Scientist: What is the target, and where does the binder sit on it?

Colleague: It is a 4Fe-4S binding protein from an Archaeoglobi archaeon. The binder, a nanobody, covers a site made mostly of strands, with nearby loops and a bit of helix. All structures and outcomes here come from computed models and their interface scores, not from experiments.

Scientist: I number each chain sequentially, without an antibody numbering scheme.

The target is: MRIYIRFSPKIVGNPIISKVILSTGAPINILRAKIDHSGGEMLLEVPDEFSERVVSEFRKCGVEIREVRTAVEHDRERCIDCGLCISICPTSVFSFSRDFMLELDEKRCVQCGICVSSCPHGALSLVRT

The starting nanobody is: QVQLQQSGGGLVQAGGSLRLSCAASGRTDSYFYMGWFRQAPGKEREFVGGIAEFFGDTTYADSVRGRFTISRDDAKATVYLQMNSLKPEDTAVYYCATSERYGSTRRASDYAIWGQGTQVTVSS

The two are predicted to dock like this:
Amino acid sequence: MRIYIRFSPKIVGNPIISKVILSTGAPINILRAKIDHSGGEMLLEVPDEFSERVVSEFRKCGVEIREVRTAVEHDRERCIDCGLCISICPTSVFSFSRDFMLELDEKRCVQCGICVSSCPHGALSLVRT
Amino acid sequence: QVQLQQSGGGLVQAGGSLRLSCAASGRTDSYFYMGWFRQAPGKEREFVGGIAEFFGDTTYADSVRGRFTISRDDAKATVYLQMNSLKPEDTAVYYCATSERYGSTRRASDYAIWGQGTQVTVSS
């Protein structure tokens, strides 16, 4: 299960992630983080068996939390199979088939959005599932 | 339901600048992406750019990249489109819209809630 959290400047100095890991025993993986003076945002991956407890513990810390169900959507009609997204994806979501057509392994996606912003034909989007 | 109120726009000479605003009210936590579209007379509505709710990632159409900038003021729930180096071909009605899709989408059909539109006219 993937979880988006946002936390205020008042909370950013607290060991929120470590506190939640220690209290739940959950192996929380950080997929993306943006932290600065104005607060923080993170995209996390949590095993489904821990998800309810992890969400509860984050809420006790005063963290804004949303469940995230997303996929990379590919518009075959706009795609010209140029391969730019293959080169820029940090987790190898994209590859070519034998016929040199773009293929996606959506499970590898960490939702960074680099491919969406980089595609010159607008063939890629991140969509809620 | 979220509601969108647009402001800004008007007449400007080529090479000039304008800033459009899109203020969200109501259920401002009900969407994940804010897009800007434009429609010139006799043309289909086209994607200009947008900004993600999460992490604030921006996306631009090639025709405006480097000239237009999208920014957000979270305290005001307002998204801005700063348009610089305007050309006569930028003349259109500009729309902001929200999508429940996570991240960028260039397809107008993915946007459920639309602003009222703002005329931008760029004279030569």
């Amino acid at each position: 299960m993937r979880i988006y959290i946002r936390f205020s400047p008042k909370i950013v100095g607290n060991p929120i992630i470590s506190k939640v890991i220690l209290s739940t025993g959950a192996p929380i993986n950080i997929l993306r983080a943006k932290i600065d003076h104005s607060g923080g945002e993170m995209l996390l991956e949590v095993p489904d068996e821990f998800s309810e407890r992890v969400v509860s513990e984050f809420r006790k810390c005063g963290v804004e939390i949303r469940e995230v169900r997303t996929a990379v959507e590919h518009d075959r009609e706009r795609c010209i199979d140029c391969g730019l997204c293959i080169s820029i994806c940090p987790t190898s979501v994209f590859s070519f088939s034998r016929d040199f057509m773009l293929e996606l392994d959506e499970k590898r996606c960490v939702q960074c959005g680099i491919c969406v912003s980089s595609c010159p034909h607008g063939a890629l989007s991140l969509v809620r599932t | 339901q979220v509601q969108l109120q647009q402001s800004g726009g008007g007449l400007v000479q080529a090479g000039g600048s304008l800033r459009l605003s899109c203020a969200a009210s109501g259920r401002t936590d009900s969407y994940f992406y804010m897009g800007w579209f434009r429609q010139a007379p006799g043309k289909e509505r086209e994607f200009v750019g947008g900004i993600a709710e999460f992490f604030g990632d921006t996306t631009y159409a090639d025709s405006v990249r480097g000239r237009f900038t999208i920014s957000r003021d979270d305290a005001k729930a307002t998204v801005y489109l700063q348009m610089n180096s305007l050309k006569p071909e930028d003349t259109a009605v500009y729309y902001c819209a929200t999508s429940e899709r996570y991240g960028s989408t260039r397809r107008a059909s993915d946007y459920a809630i639309w602003g009222q539109g703002t005329q931008v006219t760029v004279s030569s």

How do they meet?

Colleague: In the binder's CDR2, F54 and F55 lie against the target's strands, while E53 and D57 form salt bridges with target R6 and R32, respectively. In CDR3, R101 pairs with target E73, and Y102 rests on target T70 and L126. F32 in CDR1 meets target R128. Each mutant is compared with the parent sequence, meaning the best design so far.

Scientist: What does T59->V + G103->T do, in the binder's CDR2 and CDR3?

Colleague: It is about level with the parent sequence by the score. Position 59 loses a faint contact with target S117, while the new threonine settles against target V116. Neither swap is kept.

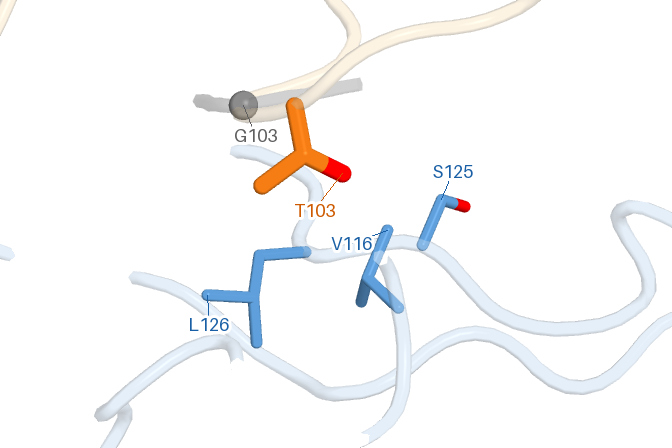
G103->T near target V116, S125 and L126, with the old side chain gray, the new one orange and target residues blue. Only one of the repeated predictions is pictured each time, with dashes for its possible hydrogen bonds; some don't hold up in repeat predictions, and the text doesn't count them.

Scientist: What about D29->Y + F55->I, in CDR1 and CDR2?

Colleague: That mutant is far inferior by the score, and cannot be placed reliably on the target. Binder D29 only grazes target R66, but F55 nestles among target Y4, R32, A33, K34, E41, M42 and L43, with backbone hydrogen bonds to K34 and E41. Losing the ring is the likelier cause, though the swaps aren't separated.

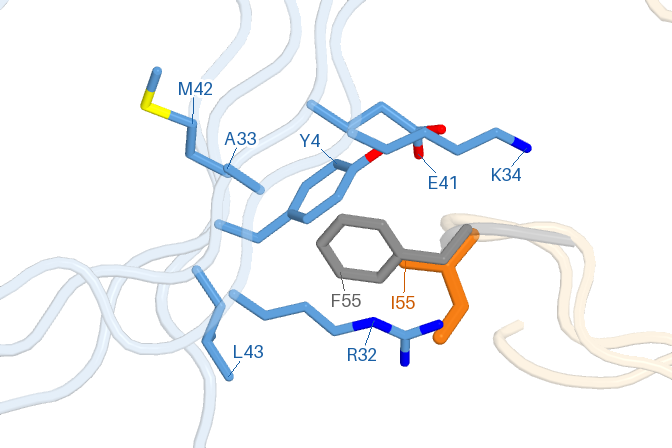
F55->I laid onto the earlier pose, among target Y4, R32, K34, E41 and L43.

Scientist: And F55->L alone?

Colleague: By the score it is far inferior, with no dependable placement. Leucine is hydrophobic too, so the pocket around target Y4 and L43 seems to need the size and flat shape of phenylalanine.

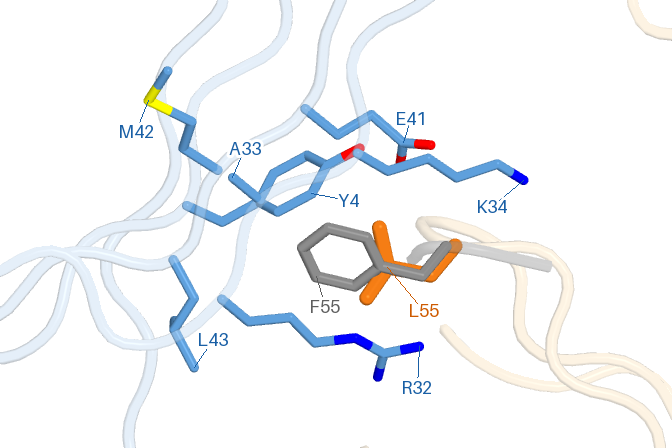
F55->L superimposed on the earlier pose, with target Y4, A33, M42 and L43.

Scientist: How does T105->Y fare in CDR3?

Colleague: The score is essentially unchanged, so the parent sequence stays. Threonine has no lasting contact, whereas tyrosine hydrogen-bonds to the backbone of target S117. Such a bond may do little more than replace one to water.

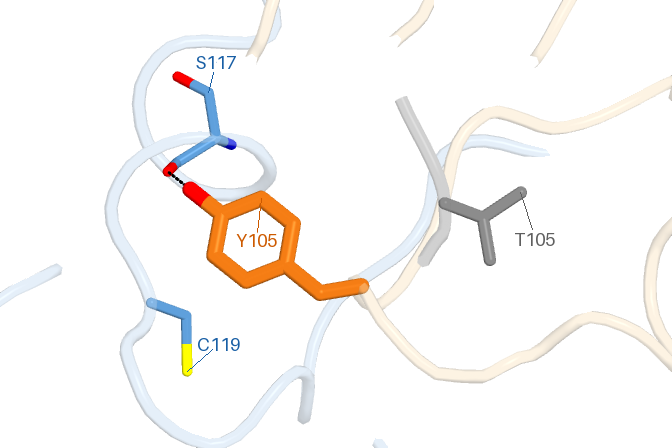
T105->Y near target S117 and C119, with the old binder laid onto the new pose.

Scientist: What happens with D57->I in CDR2?

Colleague: It comes out far inferior by the score. Isoleucine cannot reproduce the aspartate's salt bridge to target R32, and the modelled complex becomes uncertain. That suggests the charge pair helps anchor the loop.

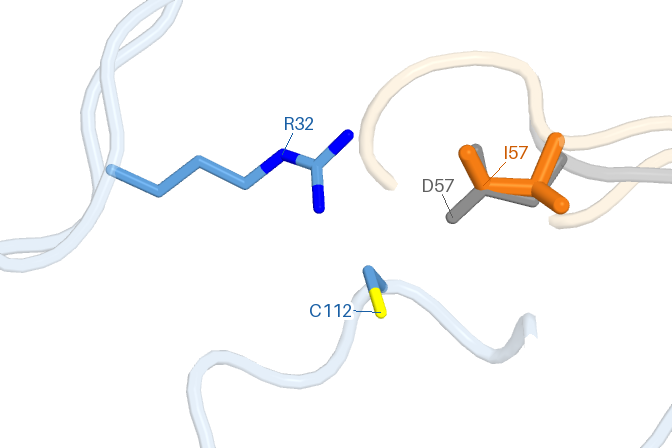
D57->I beside target R32 and C112.

Scientist: And D57->T?

Colleague: Inferior by the score, though less severely, and again without a trustworthy pose. Threonine is polar, but its neutral hydroxyl is probably a poor substitute for a carboxylate facing target R32.

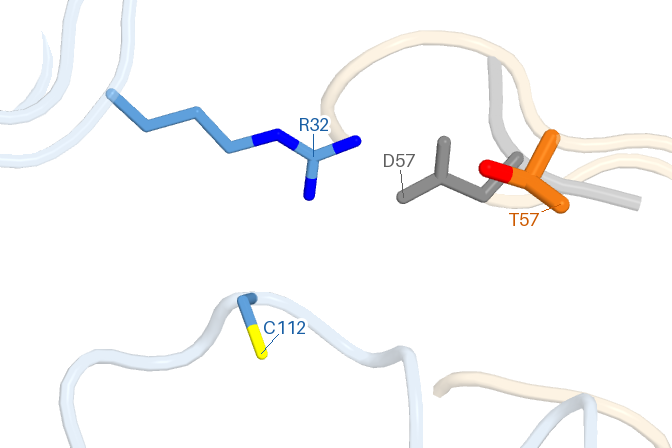
D57->T beside target R32 and C112.

Scientist: What comes of S104->N in CDR3?

Colleague: It roughly ties with the parent sequence and isn't kept. Serine brushes target V116, L124 and S125, and asparagine brushes only V116. With contacts this light, little seems to be at stake.

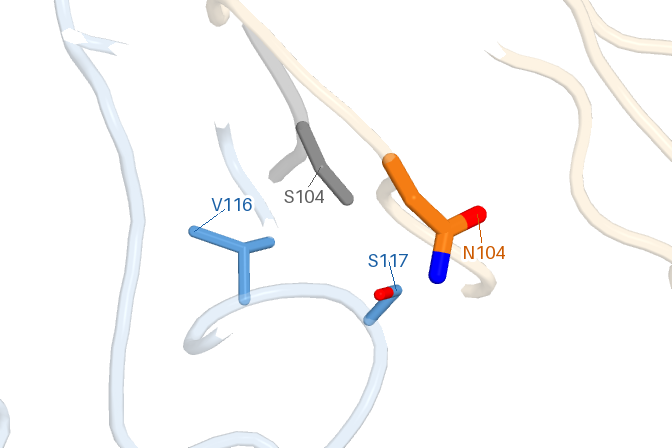
S104->N near target V116 and S117.

Scientist: How about F54->L + S104->G, in CDR2 and CDR3?

Colleague: This mutant is superior by the score and becomes the parent sequence. Leucine stays against target Y4 but gives up phenylalanine's contacts with R66 and V68. Glycine skims target V116 and S117, where serine skims V116, L124 and S125. These contacts don't explain the gain. Smaller residues may let the loops settle more comfortably, but neither swap can be credited alone.

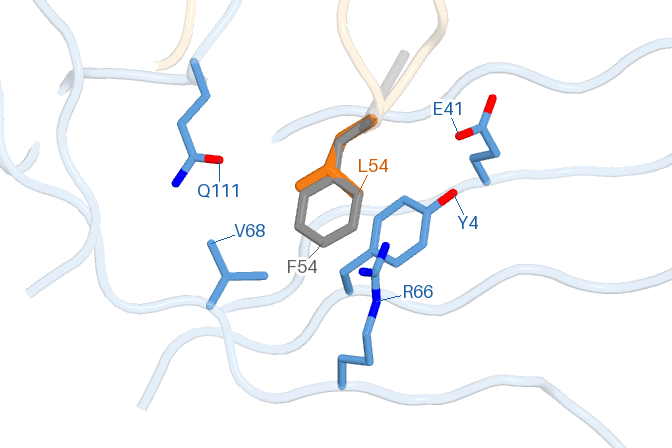
F54->L with target Y4, E41, R66, V68 and Q111.

Scientist: On that parent sequence, what does D57->N do?

Colleague: The score ranks it inferior. The salt bridge to target R32 disappears, and asparagine finds no stable contact instead. Since it nearly matches aspartate in shape, the negative charge is probably what matters.

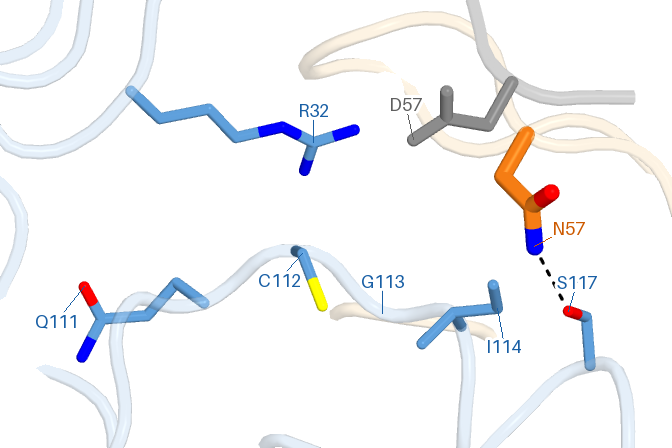
D57->N near target R32, Q111, C112 and S117.

Scientist: And F55->Y?

Colleague: Far inferior by the score, with no convincing docked arrangement. Tyrosine keeps the ring and adds only a hydroxyl. Presumably the pocket holding phenylalanine has no room for that group, or no partner for it once buried.

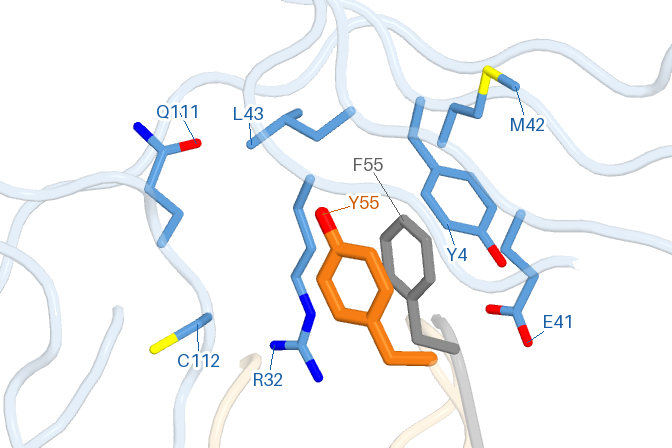
F55->Y among target Y4, R32, E41, L43 and C112.

Scientist: What about D57->F?

Colleague: It too is far inferior by the score. A bulky nonpolar ring replaces the partner of target R32, and the binder's position becomes unclear. Aromatic rings can stack on arginine, but nothing suggests that compensates here.

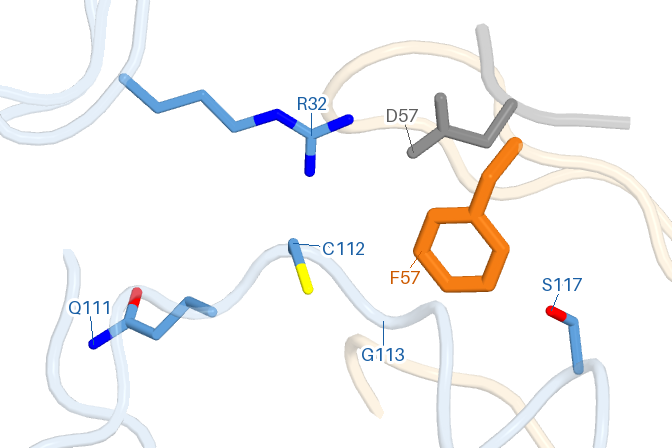
D57->F near target R32, Q111, C112 and G113.

Scientist: How does F55->I + G104->Y turn out?

Colleague: The pair is inferior by the score. Isoleucine loses phenylalanine's contacts with target A33 and L43, along with the backbone hydrogen bonds. Tyrosine goes well beyond glycine's light touch, lying against target G113, V116, S117 and L126 and bonding backbone to backbone with L126. The binder shifts, so its S30 and Y31 gain hydrogen bonds, while its F32 leaves target R128 and its Y102 leaves target L126. The new contacts apparently don't repay the losses.

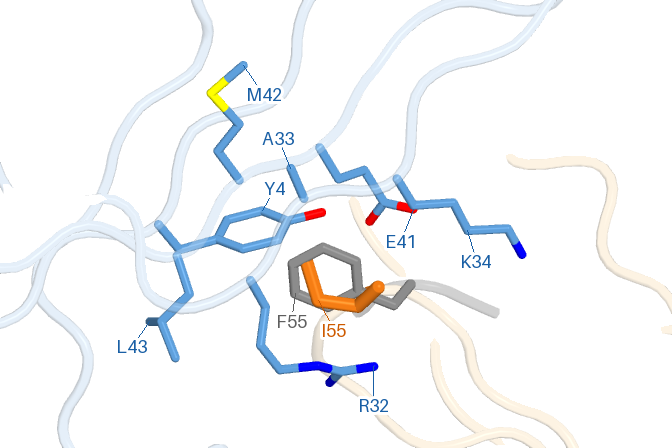
F55->I among target Y4, R32, A33, E41 and L43.

Scientist: And T59->M + G104->N?

Colleague: There is no real change by the score, and neither is carried forward. Methionine rests on target S117, as threonine does in this parent sequence. Asparagine trades glycine's faint contacts with target V116 and S117 for contact with G122, seemingly an even exchange.

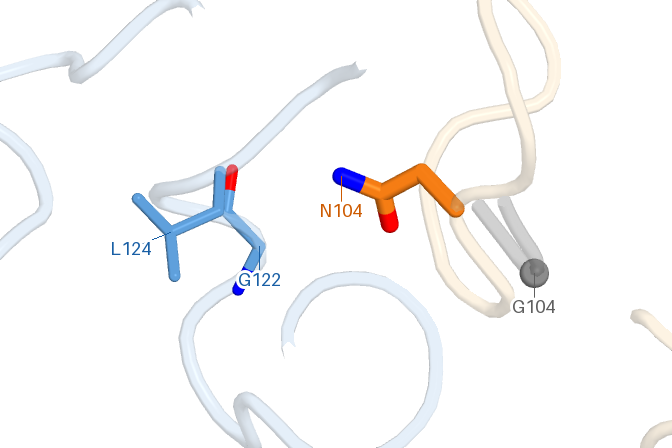
G104->N near target G122 and L124, with the old binder overlaid on the new pose.

Scientist: What does R101->S + G104->P do within CDR3?

Colleague: It makes the design inferior by the score. Binder R101 has a salt bridge to target E73, a hydrogen bond to S125 and packing against S125 and V127; serine offers just a hydrogen bond to the L126 backbone. Proline presses on target G113 and V116. The pose moves, bringing binder Y102 onto target T70 and R128 but parting binder D74 from target R6. Lost charge pairs or a stiffer loop could be responsible.

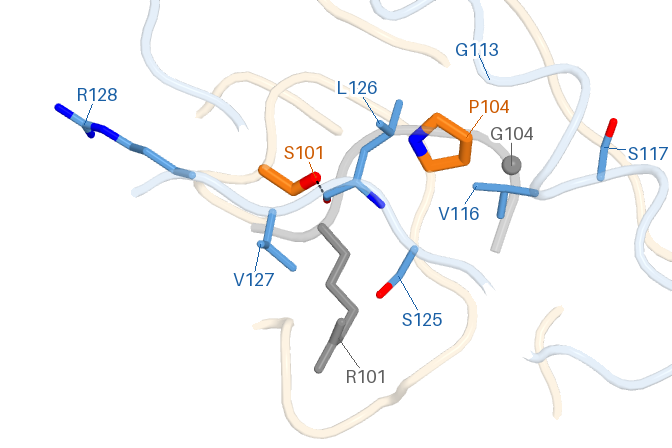
R101->S + G104->P with target G113, V116, S125, L126 and V127.

Scientist: How about T105->Q?

Colleague: Superior by the score, so it joins the parent sequence. Glutamine only grazes target V116, as threonine does. The gains lie elsewhere: binder F32 reaches target R66, and binder Y102 meets target V68 and hydrogen-bonds to the R69 backbone. The effect may therefore be indirect, through how the loops sit.

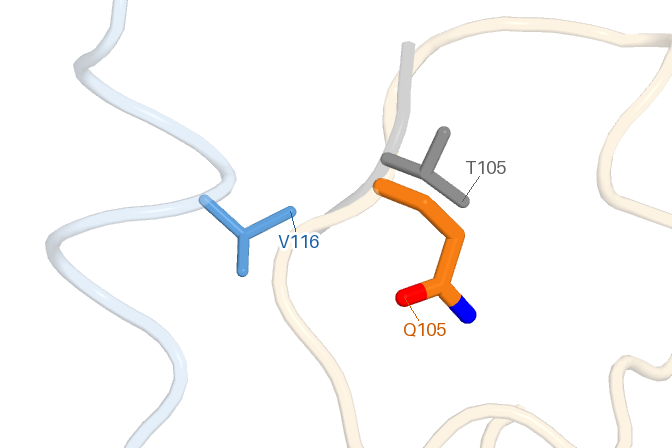
T105->Q beside target V116.

Scientist: And its neighbor, R106->N?

Colleague: By the score this mutant is superior, and it is kept. Arginine's hydrogen bond to the backbone of target S117 goes, and asparagine makes no persistent contact. Binder F32 moves from target R66 onto T70, L126 and V127, while binder R101 loses its bond to target S125 and binder Y102 leaves target V68. The more hydrophobic seat for F32 may outweigh those losses.

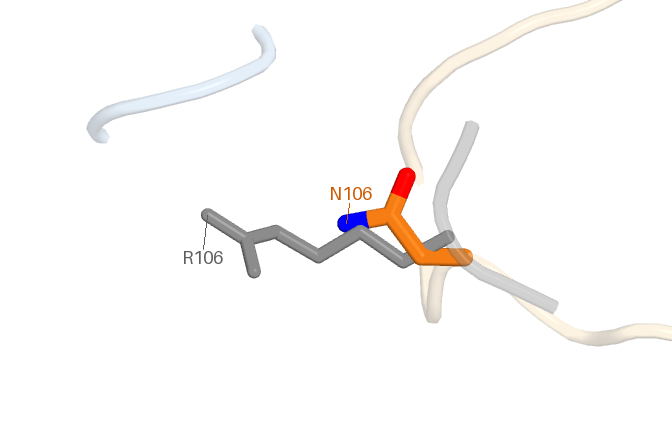
R106->N with the old binder laid onto the new pose and no target residue near enough to draw.

Scientist: What happens with Y31->F + F55->L, in CDR1 and CDR2?

Colleague: The result is far inferior by the score. Position 31 goes from a backbone hydrogen bond with target R128 to a glancing contact. Leucine keeps the backbone bonds to target K34 and E41 but packs against only R32 and E41. Binder E100 also loses its salt bridge to target R128, and binder F32 and T59 lose target V127 and S117, respectively. An underfilled pocket fits the earlier F55->L result, though Y31->F may contribute.

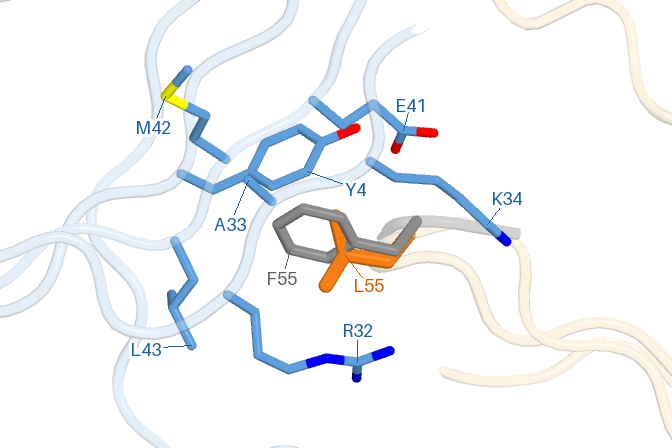
F55->L among target Y4, R32, K34, E41 and L43.

Scientist: Which design is best overall?

Colleague: The one carrying F54->L + S104->G + T105->Q + R106->N. It is far superior to the start by the score, although its interface is predicted with only moderate confidence.

Its sequence is: QVQLQQSGGGLVQAGGSLRLSCAASGRTDSYFYMGWFRQAPGKEREFVGGIAELFGDTTYADSVRGRFTISRDDAKATVYLQMNSLKPEDTAVYYCATSERYGGQNRASDYAIWGQGTQVTVSS

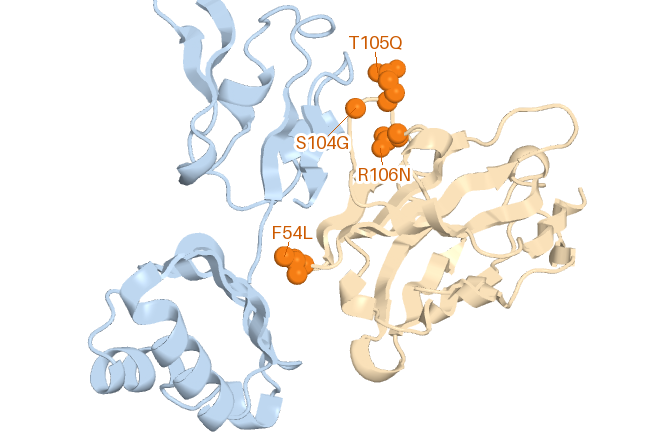
The whole final complex, with the target pale blue, the binder pale orange and side chains that differ from the start as orange spheres.

Scientist: So what does this target want from a binder?

Colleague: Above all, the predictions favor phenylalanine at binder position 55, filling the pocket by target Y4 and L43, and aspartate at 57, facing target R32. Every mutant with leucine, isoleucine or tyrosine at 55 is inferior. At 57, neutral polar swaps cost plainly and hydrophobic ones cost more.

The favored model also holds the target's last strand. Binder Y102 and G104 bond backbone to backbone with target L126 and L124, respectively, the ring of binder F32 lies on target L126 and V127, and binder E100 and the CDR1 backbone engage target R128. A positive side chain at binder 101, opposite target E73, looks worth keeping, though it changes only in a paired swap.

Around those anchors, the predictions favor leucine at 54 together with glycine at 104, and neutral amides at 105 and 106. Extra contacts near target V116 and S117 bring no evident gain in themselves. The preferred course is to adjust these neighboring positions while avoiding any change to the ring at 55 or the charge at 57.